The target was an Asp23/Gls24 family envelope stress response protein from Actinomycetota.

Target sequence: MKAVSLNIFQDKKLIALAVESAVDKMKGVLLTRVRAVGESYPYSPDVPGVWVHGPDREGRYTVDIYVTLAVSGTTIPEMANRLRAEIWEQLHKEGIDMADRVTSVDIYVEDLVLAV

Starting antibody Fv, numbered sequentially along each chain: VH: QVQLTESGPGLVAPSQSLSITCTVSGFDFFFYAVHWVRQPPGKGLEWLVVIYFNGSTKYNSALKSRLSISKDNSKSQVFLKMNSLQTDDTAMYYCARLRHGNYWGQGTTLTVSS VL: DIELTQSPATLSVTPGDSVSLSCRASQSVSDNLHWYQQKSHESPRLLIKYADKLESGIPSRFSGSGSGTDFTLSINSVETEDFGMYFCQQDYDNPQTFGGGTKLEIK

Structure prediction before any mutation:
Amino acid sequence: MKAVSLNIFQDKKLIALAVESAVDKMKGVLLTRVRAVGESYPYSPDVPGVWVHGPDREGRYTVDIYVTLAVSGTTIPEMANRLRAEIWEQLHKEGIDMADRVTSVDIYVEDLVLAV
Amino acid sequence: QVQLTESGPGLVAPSQSLSITCTVSGFDFFFYAVHWVRQPPGKGLEWLVVIYFNGSTKYNSALKSRLSISKDNSKSQVFLKMNSLQTDDTAMYYCARLRHGNYWGQGTTLTVSS
Amino acid sequence: DIELTQSPATLSVTPGDSVSLSCRASQSVSDNLHWYQQKSHESPRLLIKYADKLESGIPSRFSGSGSGTDFTLSINSVETEDFGMYFCQQDYDNPQTFGGGTKLEIK
Repeated sequence: MKAVSLNIFQDKKLIALAVESAVDKMKGVLLTRVRAVGESYPYSPDVPGVWVHGPDREGRYTVDIYVTLAVSGTTIPEMANRLRAEIWEQLHKEGIDMADRVTSVDIYVEDLVLAV
Repeated sequence: QVQLTESGPGLVAPSQSLSITCTVSGFDFFFYAVHWVRQPPGKGLEWLVVIYFNGSTKYNSALKSRLSISKDNSKSQVFLKMNSLQTDDTAMYYCARLRHGNYWGQGTTLTVSS
Repeated sequence: DIELTQSPATLSVTPGDSVSLSCRASQSVSDNLHWYQQKSHESPRLLIKYADKLESGIPSRFSGSGSGTDFTLSINSVETEDFGMYFCQQDYDNPQTFGGGTKLEIK
């Protein structure tokens, strides 16, 4: 029982760190700090702007990401698609088989800035 | 405040083994990969090895037969071992966290000399 | 292993000059190319990450460009504190590798 709770905390933080790595590589994407509301238990990941929900009965997670975009020469959907692709790539690098354990990545655009 | 600190023997005879410890503070050690990089005097940087959160490792292919890395999460320490030392292993040895920030220790000098 | 070749090996310049340093990878590293400065008796300091993204706290006279195999670090109007060694590093694939370095020295 206690080991299951620790594993969930570890899973969520590892997923959140993979998201942070992806954002760090991306051009024109900044995680925006929404209020620090953690998951359903007290040990939420320490990555502002990233929320990891779950697991479901199959041990899978969903992710909500809150961003500010600096758009230049591309579209918001294209930036969001590239960010999802980068997150999937980082999940292979950061955690063993974590990519198969994340079912969705939902991106919430909090603000847009001109890329200049 | 993130800190990494290397400690090692300083001087070692040829054919002996090196053991260097990296002690980290200011972050939850379990989650982050730690790298070792060395620099011979007056020369460039040579990446040696990484240990990931789950204990998996990747080694510099030229040095793999002589290197091993391990960690102790409870002590926030990473251990580098290198066997069969030669004089050209003389270098500054750094540990570093290269992701989610970029943090290097100040390094520890190893001299391999008869 | 991915080899990184830096050129020139040494640049001698006067403060106020603008310079460019080259790093060439033996195969594509995408944007996974980073630039470090190292001054005498110090640990490396990250300047540019992911080819062209300026690290926090680094002066804006530093900039990076390139992708794939050819990368450039540029310094507009070199200042006296900029003299030292510059290294490129790739983390696209393991083993990670560094370039041999470019020494920036006063003419």

Every structure and binding outcome described here was computed rather than measured.

The first design changed heavy-chain Phe53 to Leu and light-chain Asp91 to Pro. The phenylalanine had rested against target Leu14, Glu94 and Gly95, and the aspartate had grazed Lys93. With these replacements, the predicted hold loosened greatly. No reliable complex emerged, so contacts could not explain the loss.

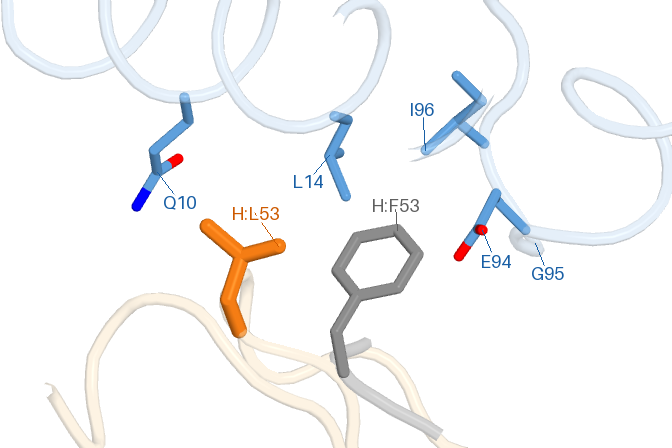
Heavy-chain Phe53 to Leu near target Leu14 and Glu94, with the old side chain gray, the new orange and target residues blue. The close-ups each come from a single predicted structure, whose polar contacts are dashed; the text goes by what most predictions agree on, which may be fewer bonds.

Again from the starting antibody, heavy-chain Arg99 to Leu accompanied light-chain Lys53 to Asn. The arginine had hydrogen-bonded to target Ser21 and Gln90, and the lysine to the backbone of Asp24 and Met26. The pair sharply weakened predicted binding. Without a dependable pose, the cause remained open.

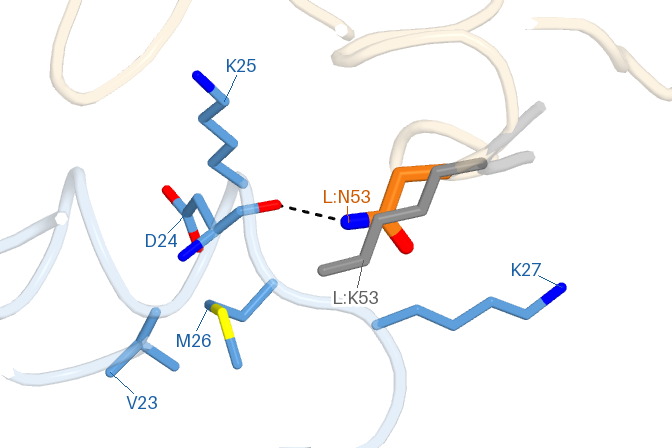
Light-chain Lys53 to Asn near target Asp24 and Met26.

Next came heavy-chain Phe31 to Leu, with light-chain Asn32 to Asp and Lys53 to Gln. The phenylalanine had covered target Phe9, Gln10, Lys13, Leu14 and Leu17; the asparagine had hydrogen-bonded to Lys25, and the lysine to nearby backbone. Modelling suggested enhanced recognition, and this became the template for further replacements. Heavy-chain Leu31 retained target Gln10, Lys13 and Leu14. Light-chain Gln53 bonded to the backbone of target Asp24 and Lys25, while light-chain Asp32 formed salt bridges with target Lys25 and Lys93. That attraction plausibly outweighed repulsion from target Glu86, though no replacement was tested alone.

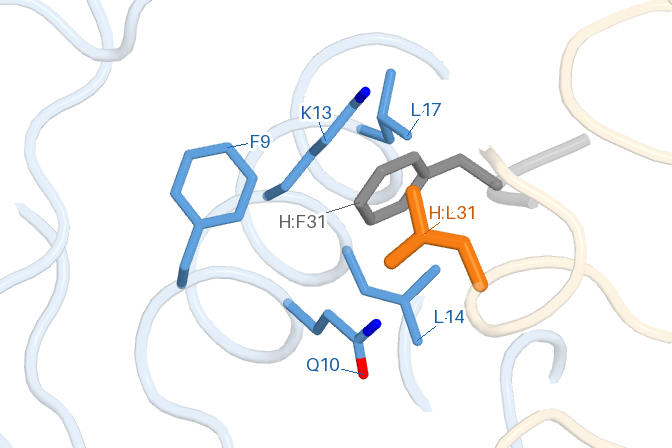
Heavy-chain Phe31 to Leu near target Gln10, Lys13 and Leu14.

Heavy-chain His100 to Asn was paired with light-chain Gln53 to Thr. The histidine had contacted target Leu17, Ser21 and Glu94, and the glutamine the backbone of Asp24 and Lys25. The computed grip became far looser than the template's. The asparagine hydrogen-bonded to target Glu20 and Ser21, but the threonine merely brushed Lys27, perhaps being too short to reach the backbone.

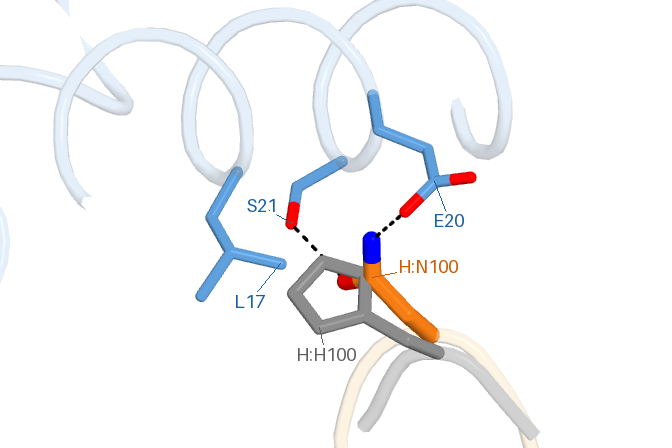
Heavy-chain His100 to Asn near target Leu17, Glu20 and Ser21, with the old binder overlaid on the new pose.

Another design combined heavy-chain Asn54 to Pro with light-chain Asp52 to Glu and Asp91 to Glu. These residues had engaged target Asp97, Lys27 and Lys93, respectively. Predicted binding weakened. The Lys27 salt bridge survived, the Lys93 bridge gave way to a backbone hydrogen bond, and proline made no lasting contact. Its inability to donate a hydrogen bond may have contributed.

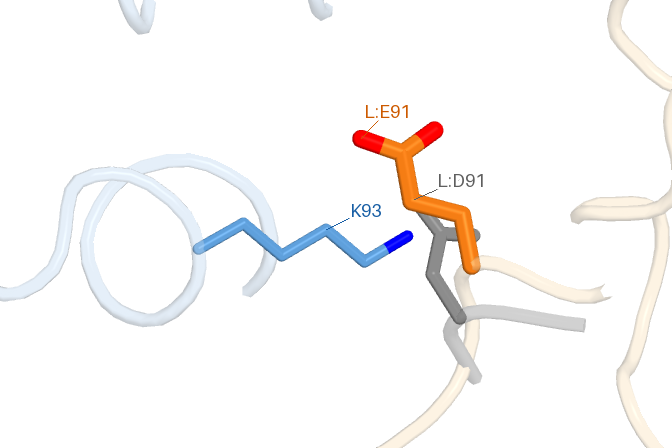
Light-chain Asp91 to Glu beside target Lys93.

Light-chain Asp32 to Tyr and Tyr50 to Arg altered two neighbours of target Lys25, the aspartate also having bridged to Lys93. The model indicated poorer recognition. The new tyrosine hydrogen-bonded to target Glu89 and Gln90, and the arginine paired with Glu86. However, Lys25 now had a positive neighbour, probably a poor exchange even though other light-chain acids paired with it.

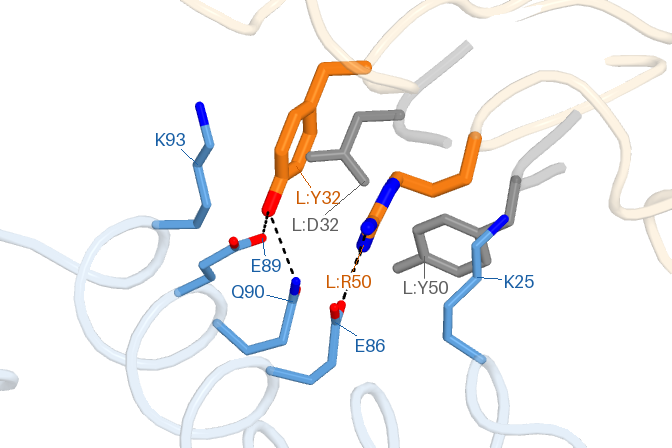
Light-chain Asp32 to Tyr and Tyr50 to Arg among target Lys25, Glu86, Glu89 and Lys93.

Heavy-chain Tyr52 to Lys and Asn54 to Met followed. The tyrosine had lain against target Glu94 and Gly95, and the asparagine had hydrogen-bonded to Asp97. With both replaced, the predicted hold slackened severely. No trustworthy pose remained, although methionine could not be expected to reproduce the amide's bond.

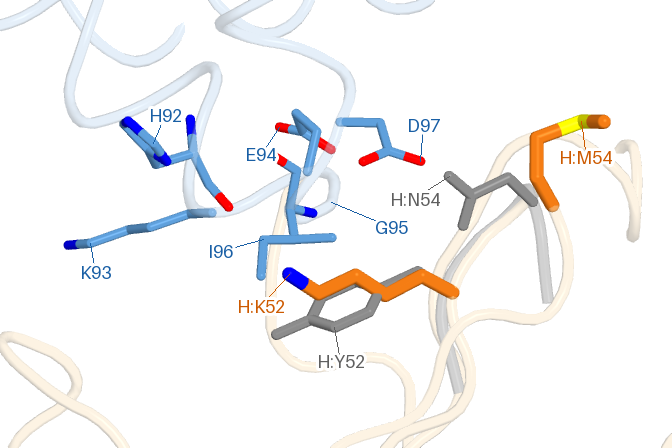
Heavy-chain Tyr52 to Lys and Asn54 to Met, overlaid on the earlier pose near target Glu94, Gly95 and Asp97.

Heavy-chain Asp28 to Asn came with light-chain Tyr50 to Ile and Asp91 to Gly. The old residues had met target Lys13, Lys25 and Lys93, respectively, both acids through salt bridges. The combination greatly weakened computed binding. The antibody could not be placed reliably; removing acids that faced lysines was one possible cause.

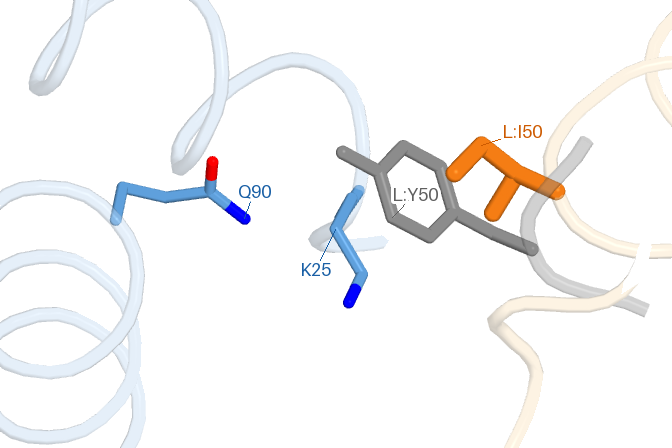
Light-chain Tyr50 to Ile near target Lys25 and Gln90.

The next replacements were heavy-chain Tyr52 to Glu and Ser56 to Ala. The ring had covered target Glu94 and Gly95, while the serine had skimmed Ile96. Modelling suggested that recognition suffered. The glutamate made only faint contact, the alanine had no stable partner, and light-chain Asp91 lost its salt bridge. An acid beside target Glu94 was probably unfavourable.

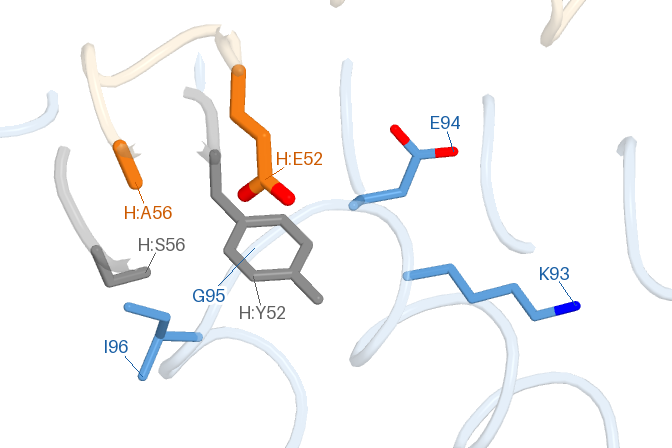
Heavy-chain Tyr52 to Glu and Ser56 to Ala near target Glu94, Gly95 and Ile96.

Heavy-chain Phe53 to Tyr was joined by light-chain Tyr92 to Lys. The former position had touched target Leu14, Glu94 and Met98; the latter had no consistent partner. With both present, the predicted hold tightened, giving a new template. Heavy-chain Tyr53 lay against target Leu14 and Ile96 and hydrogen-bonded to Asp11, while light-chain Lys92 formed a salt bridge with target Glu89. Either new polar interaction could have helped.

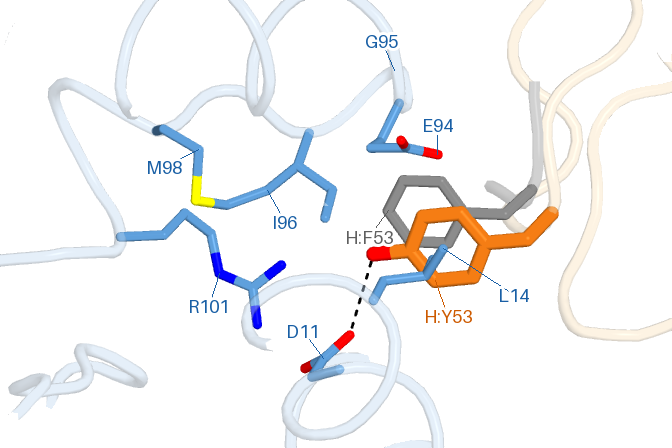
Heavy-chain Phe53 to Tyr near target Asp11, Leu14 and Ile96.

Heavy-chain Phe30 to Ala and Ala33 to Gly shortened one residue touching target Gln10 and another without regular contact. Predicted binding was about unchanged, and the template stayed. The new alanine scarcely reached Gln10, which heavy-chain Tyr53 now contacted, suggesting that the removed ring was dispensable.

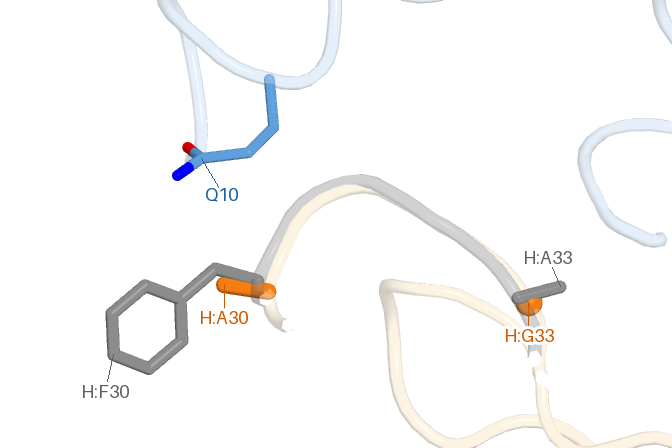
Heavy-chain Phe30 to Ala and Ala33 to Gly with target Gln10.

One design brought together heavy-chain Tyr52 to His, Arg99 to Glu and His100 to Gln. All three old residues had touched target Glu94, the arginine through a salt bridge. The model indicated badly hindered recognition. It offered no credible pose, but reversing the charge opposite Glu94 may have introduced repulsion.

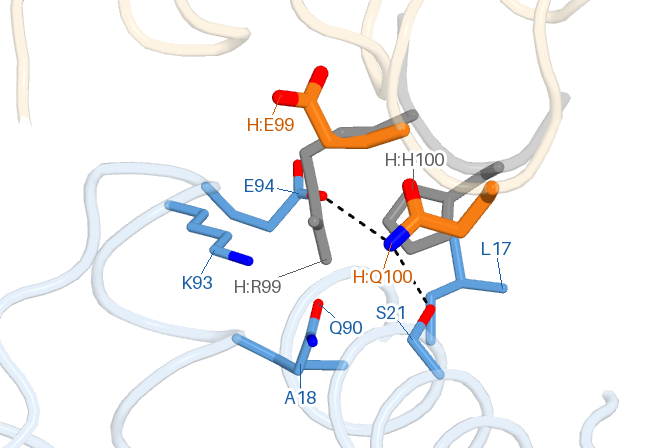
Heavy-chain His100 to Gln and Arg99 to Glu near target Leu17, Ser21 and Glu94.

Heavy-chain Tyr53 to Thr accompanied light-chain Tyr50 to Trp. The first tyrosine had contacted target Asp11, Leu14 and Ile96, and the second Lys25. The computed grip held roughly steady, leaving the template in place. Threonine kept only target Leu14, whereas tryptophan spread across Ser21, Asp24 and Lys25, so a gain may have offset a loss.

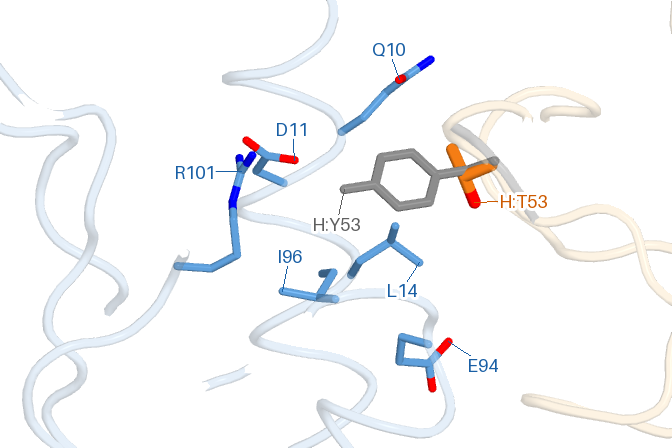
Heavy-chain Tyr53 to Thr near target Asp11, Leu14 and Ile96.

Heavy-chain Phe30 to Tyr and light-chain Asp52 to Phe changed a ring against target Gln10 and an acid paired with Lys27. Predicted binding remained similar, and neither was kept. Both new rings touched the same partners, and heavy-chain Tyr53 gained a hydrogen bond to target Asp97. The Lys27 salt bridge therefore seemed nonessential.

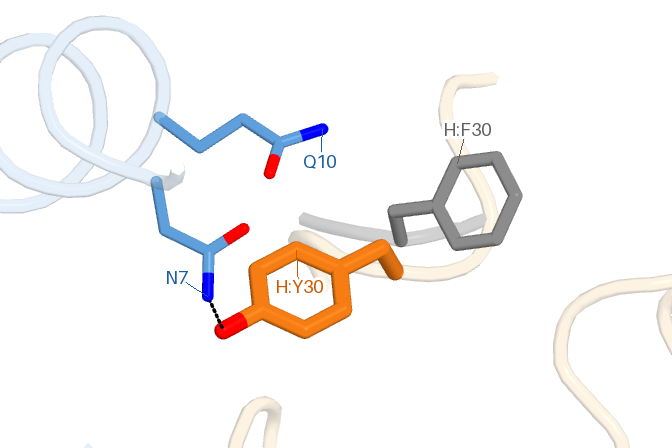
Heavy-chain Phe30 to Tyr near target Asn7 and Gln10.

Heavy-chain Asp28 to Arg and Tyr52 to Met were combined with light-chain Tyr50 to Phe. In that order, the old residues had grazed target Gln10, covered Glu94 and Gly95, and leaned on Lys25. Modelled recognition declined. Phenylalanine preserved the Lys25 contact, but methionine touched the target only lightly, and arginine sat near target Lys13. Charge repulsion or looser packing could have been responsible.

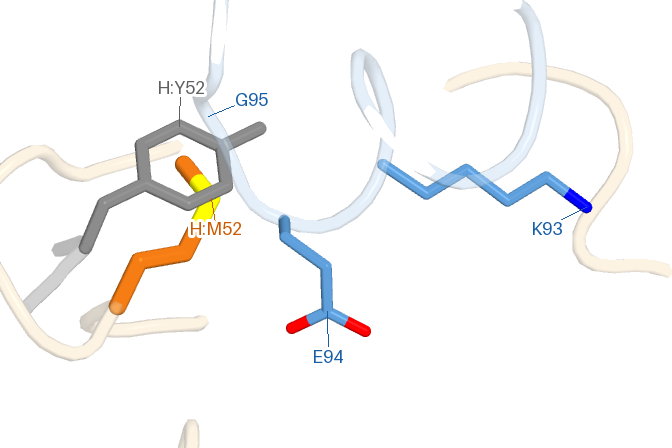
Heavy-chain Tyr52 to Met near target Lys93, Glu94 and Gly95.

Heavy-chain Asp28 to Glu came with light-chain Asp52 to Asn. The first acid had brushed target Gln10, and the second had bridged to Lys27. The predicted hold was much the same, so the template stood. Glutamate gained a salt bridge with target Lys13 while asparagine lost the one with Lys27, possibly an even trade.

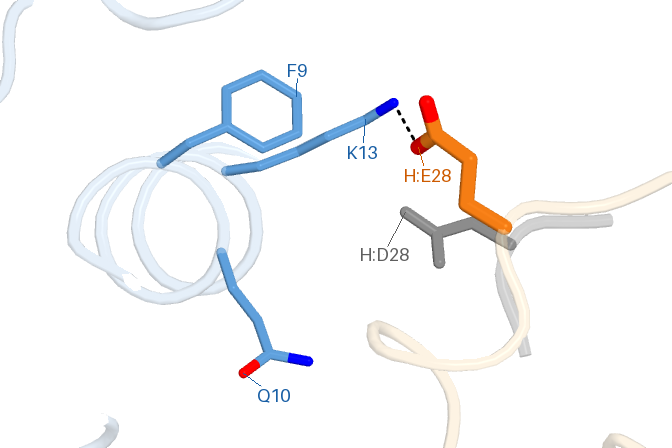
Heavy-chain Asp28 to Glu near target Gln10 and Lys13.

Heavy-chain Leu31 to Phe was tried with heavy-chain Arg99 to Tyr. The leucine had touched target Gln10, Lys13 and Leu14, and the arginine Gln90, Lys93 and Glu94. The pair left computed binding essentially unchanged and was not retained. Phenylalanine added target Leu17, while tyrosine found no steady partner. New heavy-chain hydrogen bonds to target Glu20, Gly95 and Asp97 may have compensated for losing the arginine.

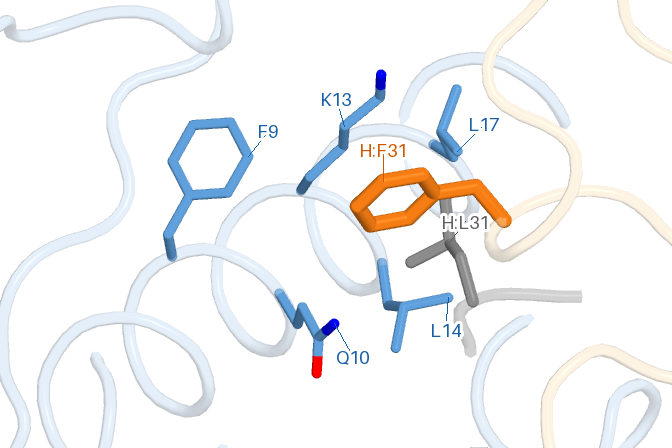
Heavy-chain Leu31 to Phe near target Lys13, Leu14 and Leu17.

Heavy-chain Tyr52 to Leu was paired with heavy-chain His100 to Asn. The tyrosine had rested on target Glu94 and Gly95, and the histidine had engaged Leu17, Ser21 and Glu94. Modelling suggested enhanced recognition, and both were kept. Leucine made only glancing contact, while asparagine lay against target Leu17 and hydrogen-bonded to its backbone, Glu20 and Ser21. The small amide appeared to suit this helix, although its effect was not isolated. Its earlier poor showing may therefore have reflected the accompanying loss of light-chain Gln53.

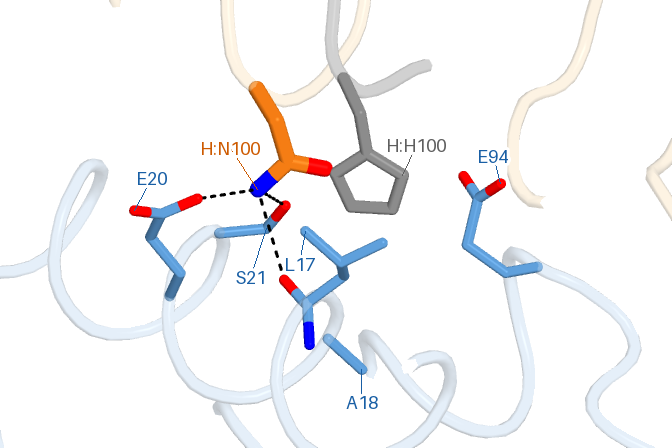
Heavy-chain His100 to Asn near target Leu17, Glu20 and Ser21.

This design was the best overall, with a confidently modelled interface and far better predicted binding than the start. It carried heavy-chain Leu31, Leu52, Tyr53 and Asn100, and light-chain Asp32, Gln53 and Lys92.

Final sequence: VH: QVQLTESGPGLVAPSQSLSITCTVSGFDFFLYAVHWVRQPPGKGLEWLVVILYNGSTKYNSALKSRLSISKDNSKSQVFLKMNSLQTDDTAMYYCARLRNGNYWGQGTTLTVSS VL: DIELTQSPATLSVTPGDSVSLSCRASQSVSDDLHWYQQKSHESPRLLIKYADQLESGIPSRFSGSGSGTDFTLSINSVETEDFGMYFCQQDKDNPQTFGGGTKLEIK

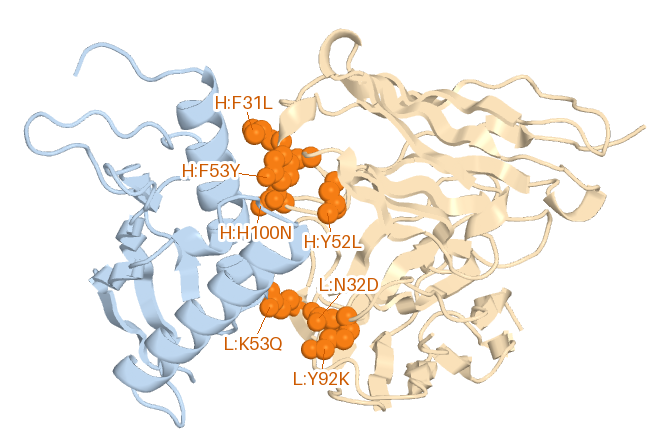
The final complex, with the target pale blue, the binder pale orange and side chains differing from the start as orange spheres.

Overall, the predictions favoured hydrophobic cover for target Leu14 and Leu17, supplied by heavy-chain Leu31, Tyr32 and Tyr53. Around this patch they favoured hydrogen bonds: heavy-chain Asn100 to target Glu20 and Ser21, heavy-chain Tyr53 and Asn54 to target Asp97, and a long polar residue at light-chain position 53 to the backbone around target Asp24. Target Lys25 was best served by an acid at light-chain position 32 and an aromatic ring at 50. Light-chain Lys49 and Asp91 met target Asp24 and Lys93, and heavy-chain Arg99 paired with target Glu94, although that arginine, like heavy-chain Phe30 and light-chain Asp52, appeared replaceable in some combinations.

Because replacements always came in groups, the warnings remained inferences. The predictions disfavoured designs that placed like charges beside target Lys13, Lys25 or Glu94, shortened light-chain residue 53 to Asn or Thr, or gave up heavy-chain Asn54 or light-chain Asp91.